# Nanobody mutations against a YraN family protein

The target was a YraN family protein from Methanomicrobiales archaeon HGW-Methanomicrobiales-4.

Target sequence: MTAGPEYLNRRAAGYIARDLLIKQGFEVVRVAERHSTTRTGFHLIAWNDQSGVIFIRVRGSRIRRTSCSLQEELSLLCAHVLTRRYPGELQYWVRDGDTWTRYRIYAGGAVRIPEAGSDIR

Starting nanobody (VHH), numbered sequentially: EVQLVESGGGLVQTGDSLRLSCAASGSDLVFFNMAWFRQAPGKQRELVARVKFDGSTEYADFAKVRFTISRDTAKQTVYLQMSSLRPEDTAVYYCAVRLSPPSYWGQGTQVTVSS

Predicted structure:
Amino acid sequence: MTAGPEYLNRRAAGYIARDLLIKQGFEVVRVAERHSTTRTGFHLIAWNDQSGVIFIRVRGSRIRRTSCSLQEELSLLCAHVLTRRYPGELQYWVRDGDTWTRYRIYAGGAVRIPEAGSDIR
Amino acid sequence: EVQLVESGGGLVQTGDSLRLSCAASGSDLVFFNMAWFRQAPGKQRELVARVKFDGSTEYADFAKVRFTISRDTAKQTVYLQMSSLRPEDTAVYYCAVRLSPPSYWGQGTQVTVSS
């Protein structure tokens, strides 16, 4: 249980994800909220010396409601990859309390990224 | 890595039915497109049927009436129910996971339909 009332805030999750990426040596650019919801489909652009560009959509989660909302959002992200030619991979990061679940998004589906230890805590 | 294992092939008579299965294991696949392809001797591999992650299906013309693709998401398994089999259906049948790209392929299962 996180401190105070558990409230998943996408903006706060985006800043936390940025800080985690910076700590890991990535350069990170944040996309303004209004642009990420209507135009781009992602909130962060990150890169480093060893990897290409990663596009990251960040979400706080209320997963306990239904599995359909996660599947619905992943389907929309797959459609973005299909119709937009990102010059890098798209990832979807879902924050739940102090933990993250990360997905790699393809045009034909989504794959959960295995946990890499304490990278995101 | 994703591993795909097909099963259910064999030798049958014209008019018989056969059910192919494809089990996916490895990796944390959340949802994905799957398809059956077949390759007869001396011919190119061709699509038989696909099921997309939204549940929609698509069939080659030769399969529309006689074959049914289905998925058991809990078991990460896709099936191809083949009815009214003909000698022309003789081929190696391959299962594929289509992330588009990449694609993962099984080893294939032989179906032989005798007169």

All structures and binding effects described here were computed, and none was measured.

## Step 1: V30W+L99V

V30W+L99V was predicted to impair binding severely. In the starting nanobody, CDR1 Val30 lay against target Tyr103 and Ala110 to Arg112, and CDR3 Leu99 against Tyr106 and Gly109. Their backbones hydrogen-bonded to target Ala110 and Gly108, respectively. The variant could not be placed reliably, so crowding by tryptophan and the shorter reach of valine remained only possible explanations.

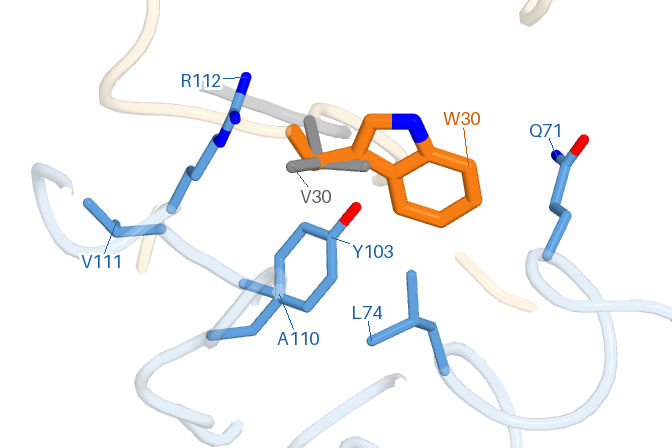
V30W near target Tyr103 and Ala110 to Arg112, with the old side chain gray, the new one orange and target residues blue. Dashes in these pictures mark polar contacts in a single prediction; the text goes by what most predictions agree on, which may be fewer bonds.

## Step 2: F31L+N33S

With F31L+N33S in CDR1, computed binding went up. Phe31 had rested on Leu74, Ser75 and Cys78 of a target helix. Leu31 instead bridged Leu74 and strand residue Gly109, keeping the backbone hydrogen bond to Ala110. Ser33 only grazed target Gly108, to which Asn33 had been hydrogen-bonded, while binder Leu99 gained contact with Val111. The smaller side chains may have let the loops settle better against the strand. This variant became the parent sequence.

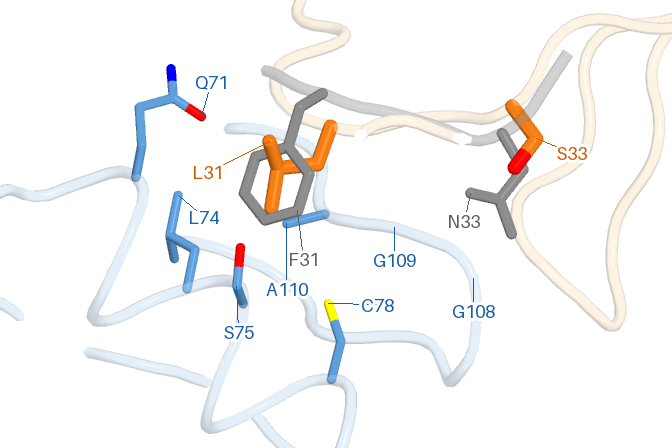
F31L+N33S with target Leu74, Ser75, Cys78 and Gly108 to Ala110.

## Step 3: L99G+P102N

The CDR3 variant L99G+P102N ranked lower than the parent sequence. Gly99 lost leucine's packing against target Tyr106, Gly109 and Val111, as well as the backbone bond to Gly108, and Asn102 gave up proline's contact with Tyr106. Binder Ser100 and Pro101 moved onto that tyrosine, but apparently did not make up for the lost nonpolar contacts.

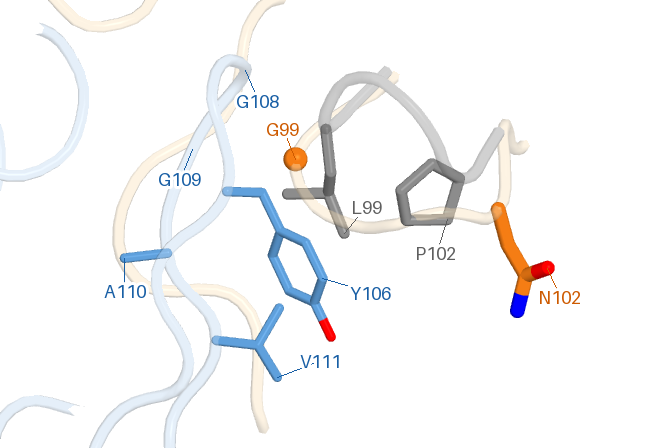
L99G+P102N with target Tyr106 and Gly108 to Val111.

## Step 4: S33D+P101F

Predicted binding was weaker with S33D+P101F. Asp33, like serine, only brushed target Gly108. Phe101 found no lasting partner where proline had lightly touched Tyr106, and binder Pro102 lost its hold on that ring. Replacing a proline may have reshaped CDR3, and a carboxylate near the target backbone could also have been unfavorable.

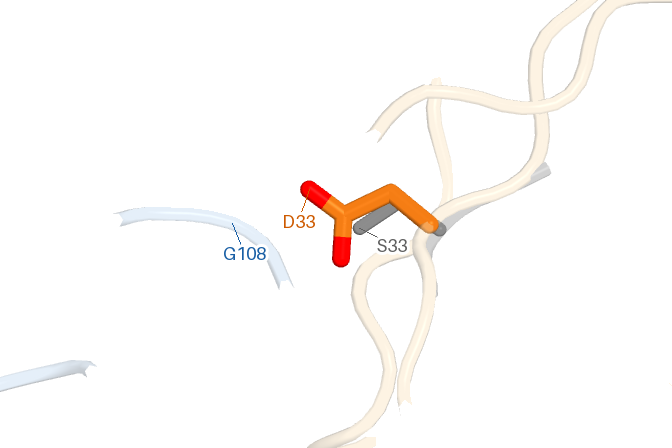
S33D beside target Gly108.

## Step 5: V30L+L99P

Computed binding fell sharply with V30L+L99P, and no dependable complex emerged. In the parent sequence, Val30 sat among target Leu74, Tyr103, Val111 and Arg112, where a longer side chain might not have fitted. Proline restricts the backbone and lacks an amide hydrogen, so it could have disturbed the backbone pairing between binder position 99 and target Gly108.

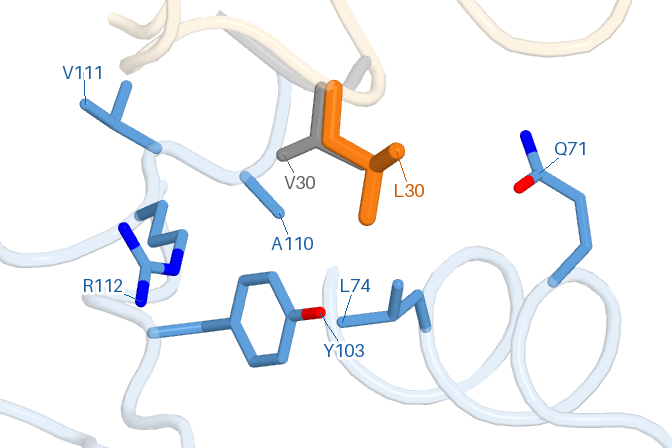
V30L among target Leu74, Tyr103 and Ala110 to Arg112.

## Step 6: S33Q+L99W

S33Q+L99W ranked far below the parent sequence. Binder Ser33 and Leu99 both bordered the target loop at Gly108, the former loosely and the latter through a backbone hydrogen bond. Enlarging both side chains may have obstructed this close approach, although the modelled arrangement was too uncertain to show it.

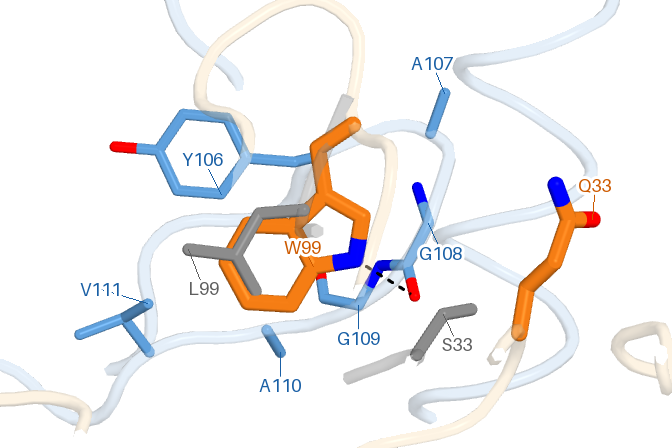
S33Q+L99W with target Tyr106 to Val111.

## Step 7: L31F+F53L

Predicted binding was much weaker for L31F+F53L. The restored Phe31 returned to target Leu74, Ser75 and Cys78 and left Gly109, while binder Val30 and Leu99 both lost Val111. In CDR2, Phe53 had spanned target Ser75, Cys78, Gly108 and Gly109, whereas Leu53 reached only Cys78 and Gly108. The two positions evidently did not compensate for each other when ring and branched chain traded places.

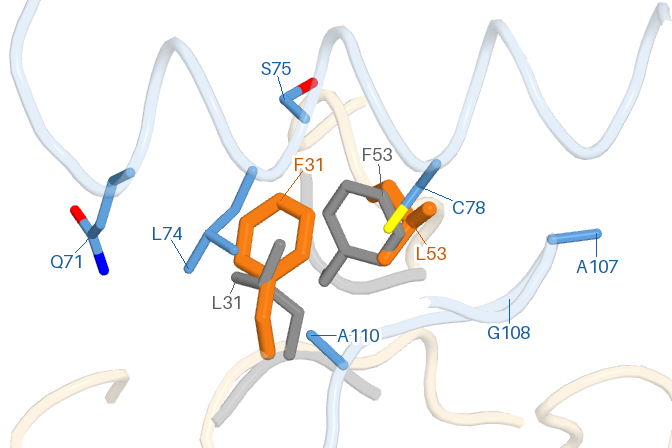
L31F+F53L with target Leu74, Ser75, Cys78, Gly108 and Ala110.

## Step 8: L31H+R98Y

L31H+R98Y caused a large drop in computed binding and left the nanobody without a credible placement. Leu31 had fitted between target Leu74 and Gly109, a site that plausibly suited a polar imidazole less well. CDR3 Arg98 had only skimmed Gly108, so its contacts said little about the effect of tyrosine.

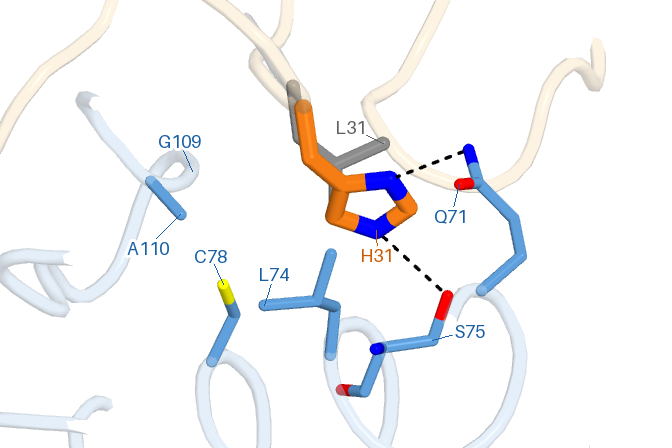
L31H near target Leu74, Ser75, Cys78, Gly109 and Ala110.

## Step 9: L29Y+P101V

The L29Y+P101V variant ranked much lower, with no trustworthy model of the complex. Both original residues were peripheral: binder Leu29 made glancing contact with target Ala110 and Val111, and Pro101 with Tyr106. These contacts did not explain the loss, which may have reflected altered loop conformations.

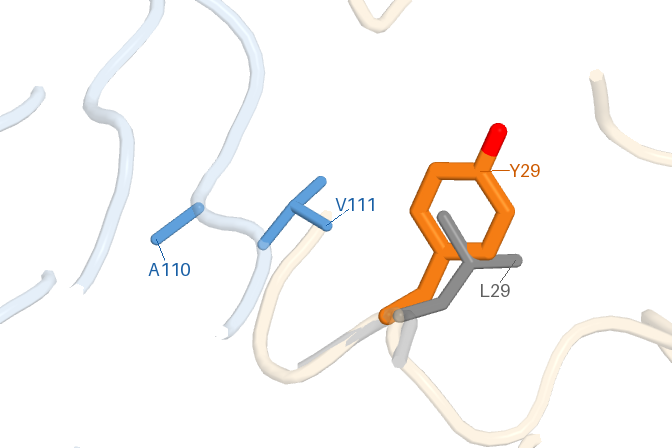
L29Y beside target Ala110 and Val111.

## Step 10: D28T+L31F

D28T+L31F was predicted to impair binding greatly. CDR1 Thr28 kept the backbone hydrogen bond to target Arg112, but leaned on Val111 instead of the arginine and lacked aspartate's complementary charge. Phe31 again favored the helix over Gly109, and binder Val30 and Leu99 again lost Val111. A new backbone bond from binder Ser33 to Gly108 did not offset these changes.

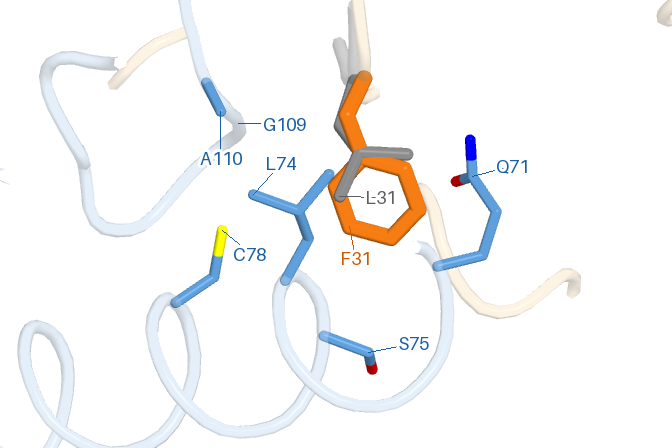
L31F with target Leu74, Ser75, Cys78, Gly109 and Ala110.

## Step 11: L31Y+F53Y

Computed binding went down steeply with L31Y+F53Y. Tyr31 behaved like phenylalanine, lying on target Leu74, Ser75 and Cys78, and binder Val30 and Leu99 once more lost Val111. Tyr53 retained Cys78 and Gly108 but not Ser75 or Gly109, perhaps because its hydroxyl was hard to accommodate. The loss came despite a new salt bridge between binder Asp28 and target Arg112.

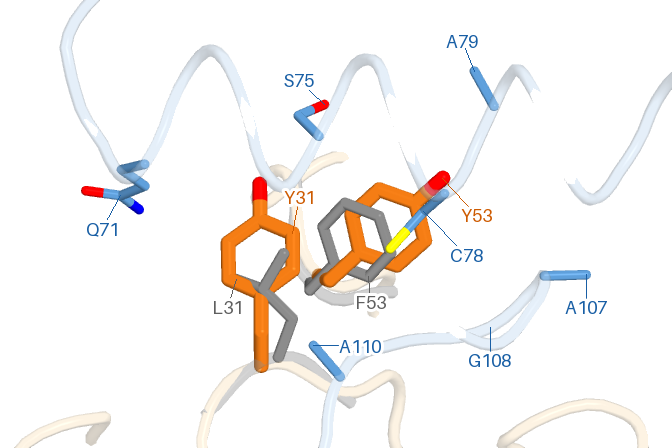
L31Y+F53Y with target Ser75, Cys78, Ala79, Gly108 and Ala110.

## Step 12: D28E+M34A

Predicted binding was stronger with D28E+M34A. Glu28 preserved aspartate's backbone bond and packing with target Arg112 and added a salt bridge, plausibly through its longer reach. Neither methionine nor alanine at binder position 34 contacted the target steadily, so any contribution there was probably indirect. Binder Val30 and Leu99 lost Val111 here too, suggesting that those contacts were dispensable. This variant became the new parent sequence.

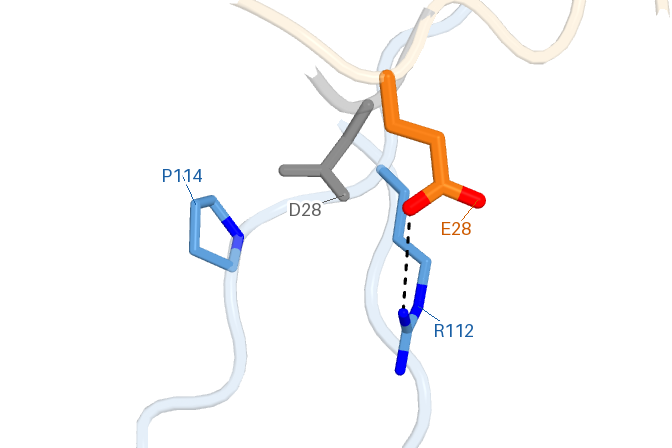
D28E with target Arg112 and Pro114.

## Step 13: V30W+F53I

V30W+F53I ranked far lower than the new parent sequence. Trp30 kept target Leu74, Tyr103 and the backbone bond to Ala110, and extended to Leu70. However, it lost valine's contact with Arg112 and the hydrogen bond from its backbone to Gln71, as though the indole had shifted the loop. Ile53 held target Cys78 and Gly108 but fell short of Ser75.

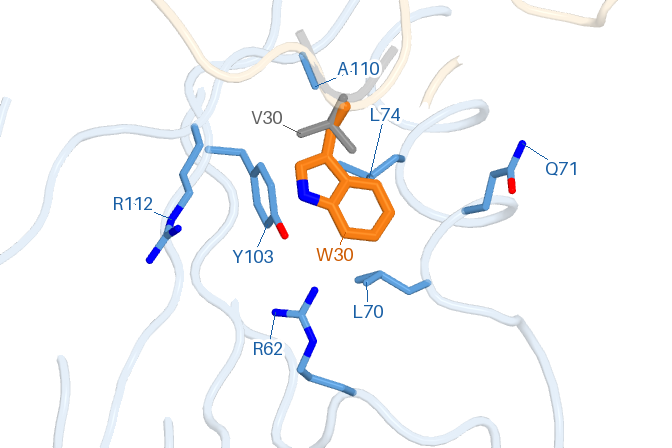
V30W among target Leu70, Gln71, Leu74, Tyr103, Ala110 and Arg112.

## Step 14: L29F+F32I

For L29F+F32I, computed binding was far weaker and no convincing bound orientation was found. Binder Leu29 had only fleeting contact with target Ala110 and Val111, and Phe32 with Gly108 and Gly109. Direct contacts therefore offered no explanation, though both residues may have supported the shape of CDR1.

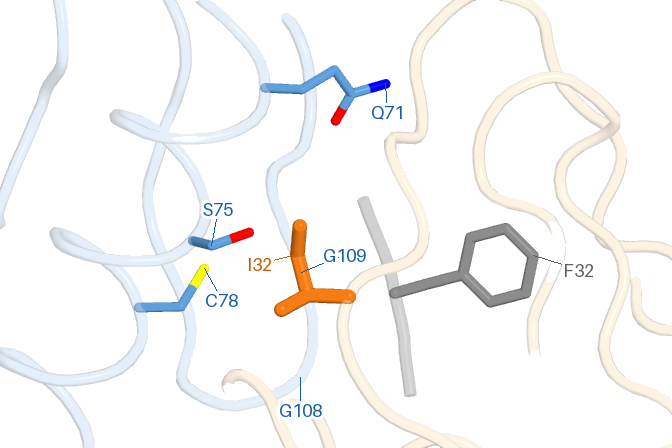
F32I near target Ser75, Cys78, Gly108 and Gly109.

## Step 15: F32L+F53P

F32L+F53P was predicted to impair binding heavily. Leu32 engaged target Leu74 and Gly109, unlike the largely detached phenylalanine, while Pro53 kept Cys78 and Gly108 but lost Ser75. Farther along CDR1, Glu28 lost its salt bridge and packing with target Arg112, and Val30 slipped from Arg112 toward Ala110. The added contacts thus seemed to come with a displaced loop.

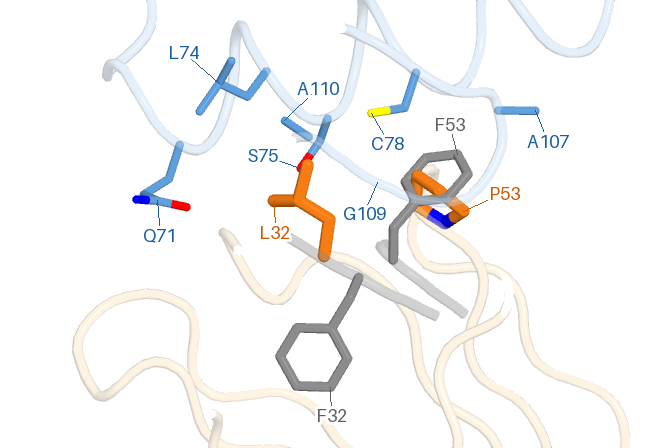
F32L+F53P with target Leu74, Ser75, Cys78, Gly109 and Ala110.

## Step 16: S33A+F53M

S33A+F53M left predicted binding essentially unchanged, and the parent sequence was retained. In that sequence, Ser33 hydrogen-bonded to the backbone of target Gly108 through both its main chain and its hydroxyl, whereas Ala33 merely brushed it. Met53 kept target Cys78 and Gly108 without Ser75. Neither the serine bonds nor that Ser75 contact appeared essential, and flexible methionine may have filled the site about as well as phenylalanine.

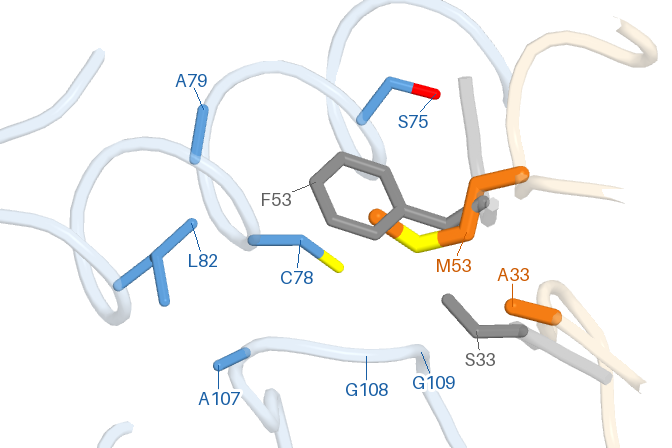
S33A+F53M with target Ser75, Cys78, Ala79 and Ala107 to Gly109.

## Step 17: F53Q+L99T

Computed binding dropped markedly with F53Q+L99T. Gln53 touched only target Gly108, abandoning Ser75 and Cys78 on the helix. Thr99 preserved leucine's contacts with Tyr106 and Gly109 and the backbone bond to Gly108, but binder Ser100 replaced Pro102 against Tyr106. Both mutations put polar groups where nonpolar ones had been, probably weakening hydrophobic packing.

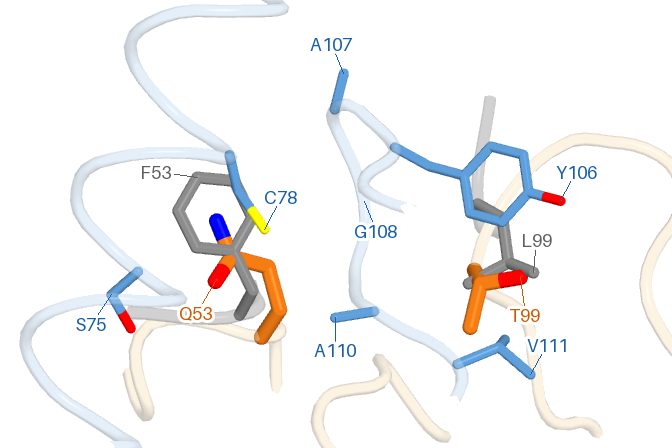
F53Q+L99T with target Ser75, Cys78, Tyr106 and Gly108.

## Step 18: L29R+V30S

Predicted binding was much weaker with L29R+V30S, whose position on the target remained unresolved. Serine could offer little of the nonpolar surface that Val30 had presented to target Leu74, Tyr103 and Arg112. Replacing the peripheral Leu29 with arginine also brought a positive charge toward target Arg112, and either change could have unsettled CDR1.

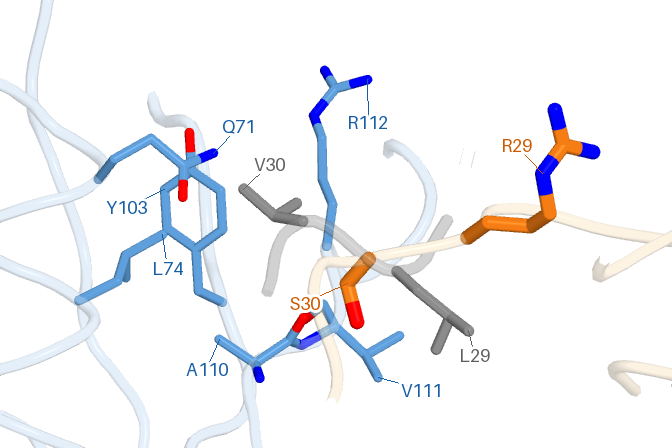
L29R+V30S laid onto the parent sequence's pose, with target Leu74, Tyr103 and Ala110 to Arg112.

## Step 19: E28V+F53I

E28V+F53I ranked far below the parent sequence. Val28 retained the backbone bond to target Arg112 but lost both the salt bridge and the packing against it. Ile53 again contacted only Cys78 and Gly108. Loss of the charge pair and a poorer fit of the β-branched isoleucine were both plausible causes.

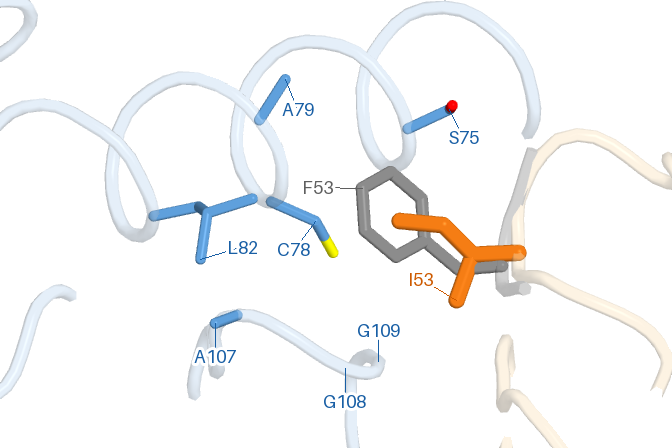
F53I with target Ser75, Cys78, Ala79 and Ala107 to Gly109.

## The resulting design

The best design was the parent sequence from step 12, carrying D28E+F31L+N33S+M34A. Its predicted binding was much stronger than that of the starting nanobody, and its interface was modelled with moderate confidence.

Final sequence: EVQLVESGGGLVQTGDSLRLSCAASGSELVLFSAAWFRQAPGKQRELVARVKFDGSTEYADFAKVRFTISRDTAKQTVYLQMSSLRPEDTAVYYCAVRLSPPSYWGQGTQVTVSS

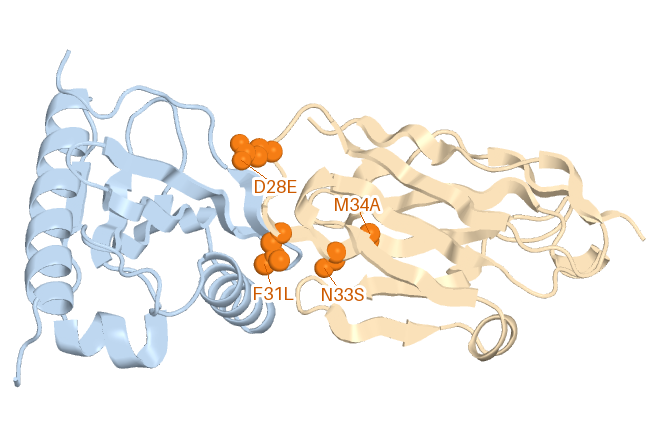
The whole final complex, with the target pale blue, the binder pale orange and side chains that differ from the start as orange spheres.

## What the predictions favored on this target

The predictions favored a binder that paired its backbone with the target's Gly108 to Arg112 segment and packed against the neighboring helix. Binder positions 28, 30, 31, 33 and 99 supplied the backbone hydrogen bonds. Because mutations were always made in pairs, the side-chain preferences were inferred rather than isolated.

In CDR1, the preferred combination was glutamate at 28, long enough to reach target Arg112, compact valine at 30 against Leu74 and Tyr103, and leucine at 31 between Leu74 and Gly109. Position 33, beside target Gly108, suited a small neutral residue such as serine or alanine. At CDR2 position 53, phenylalanine or methionine covered target Cys78 and Gly108. In CDR3, Leu99 and Pro102 provided nonpolar surface for target Tyr106.

Computed binding was weaker in variants with an uncharged residue at binder position 28, a larger or polar one at 30, an aromatic ring at 31, or aspartate or glutamine at 33. The same held for branched aliphatic residues, proline, tyrosine or glutamine at 53, and for every replacement tried at 99. Variants altering Leu29, Phe32, Arg98 or Pro101 also ranked lower, so the predictions favored preserving these loop residues even though they hardly contacted the target.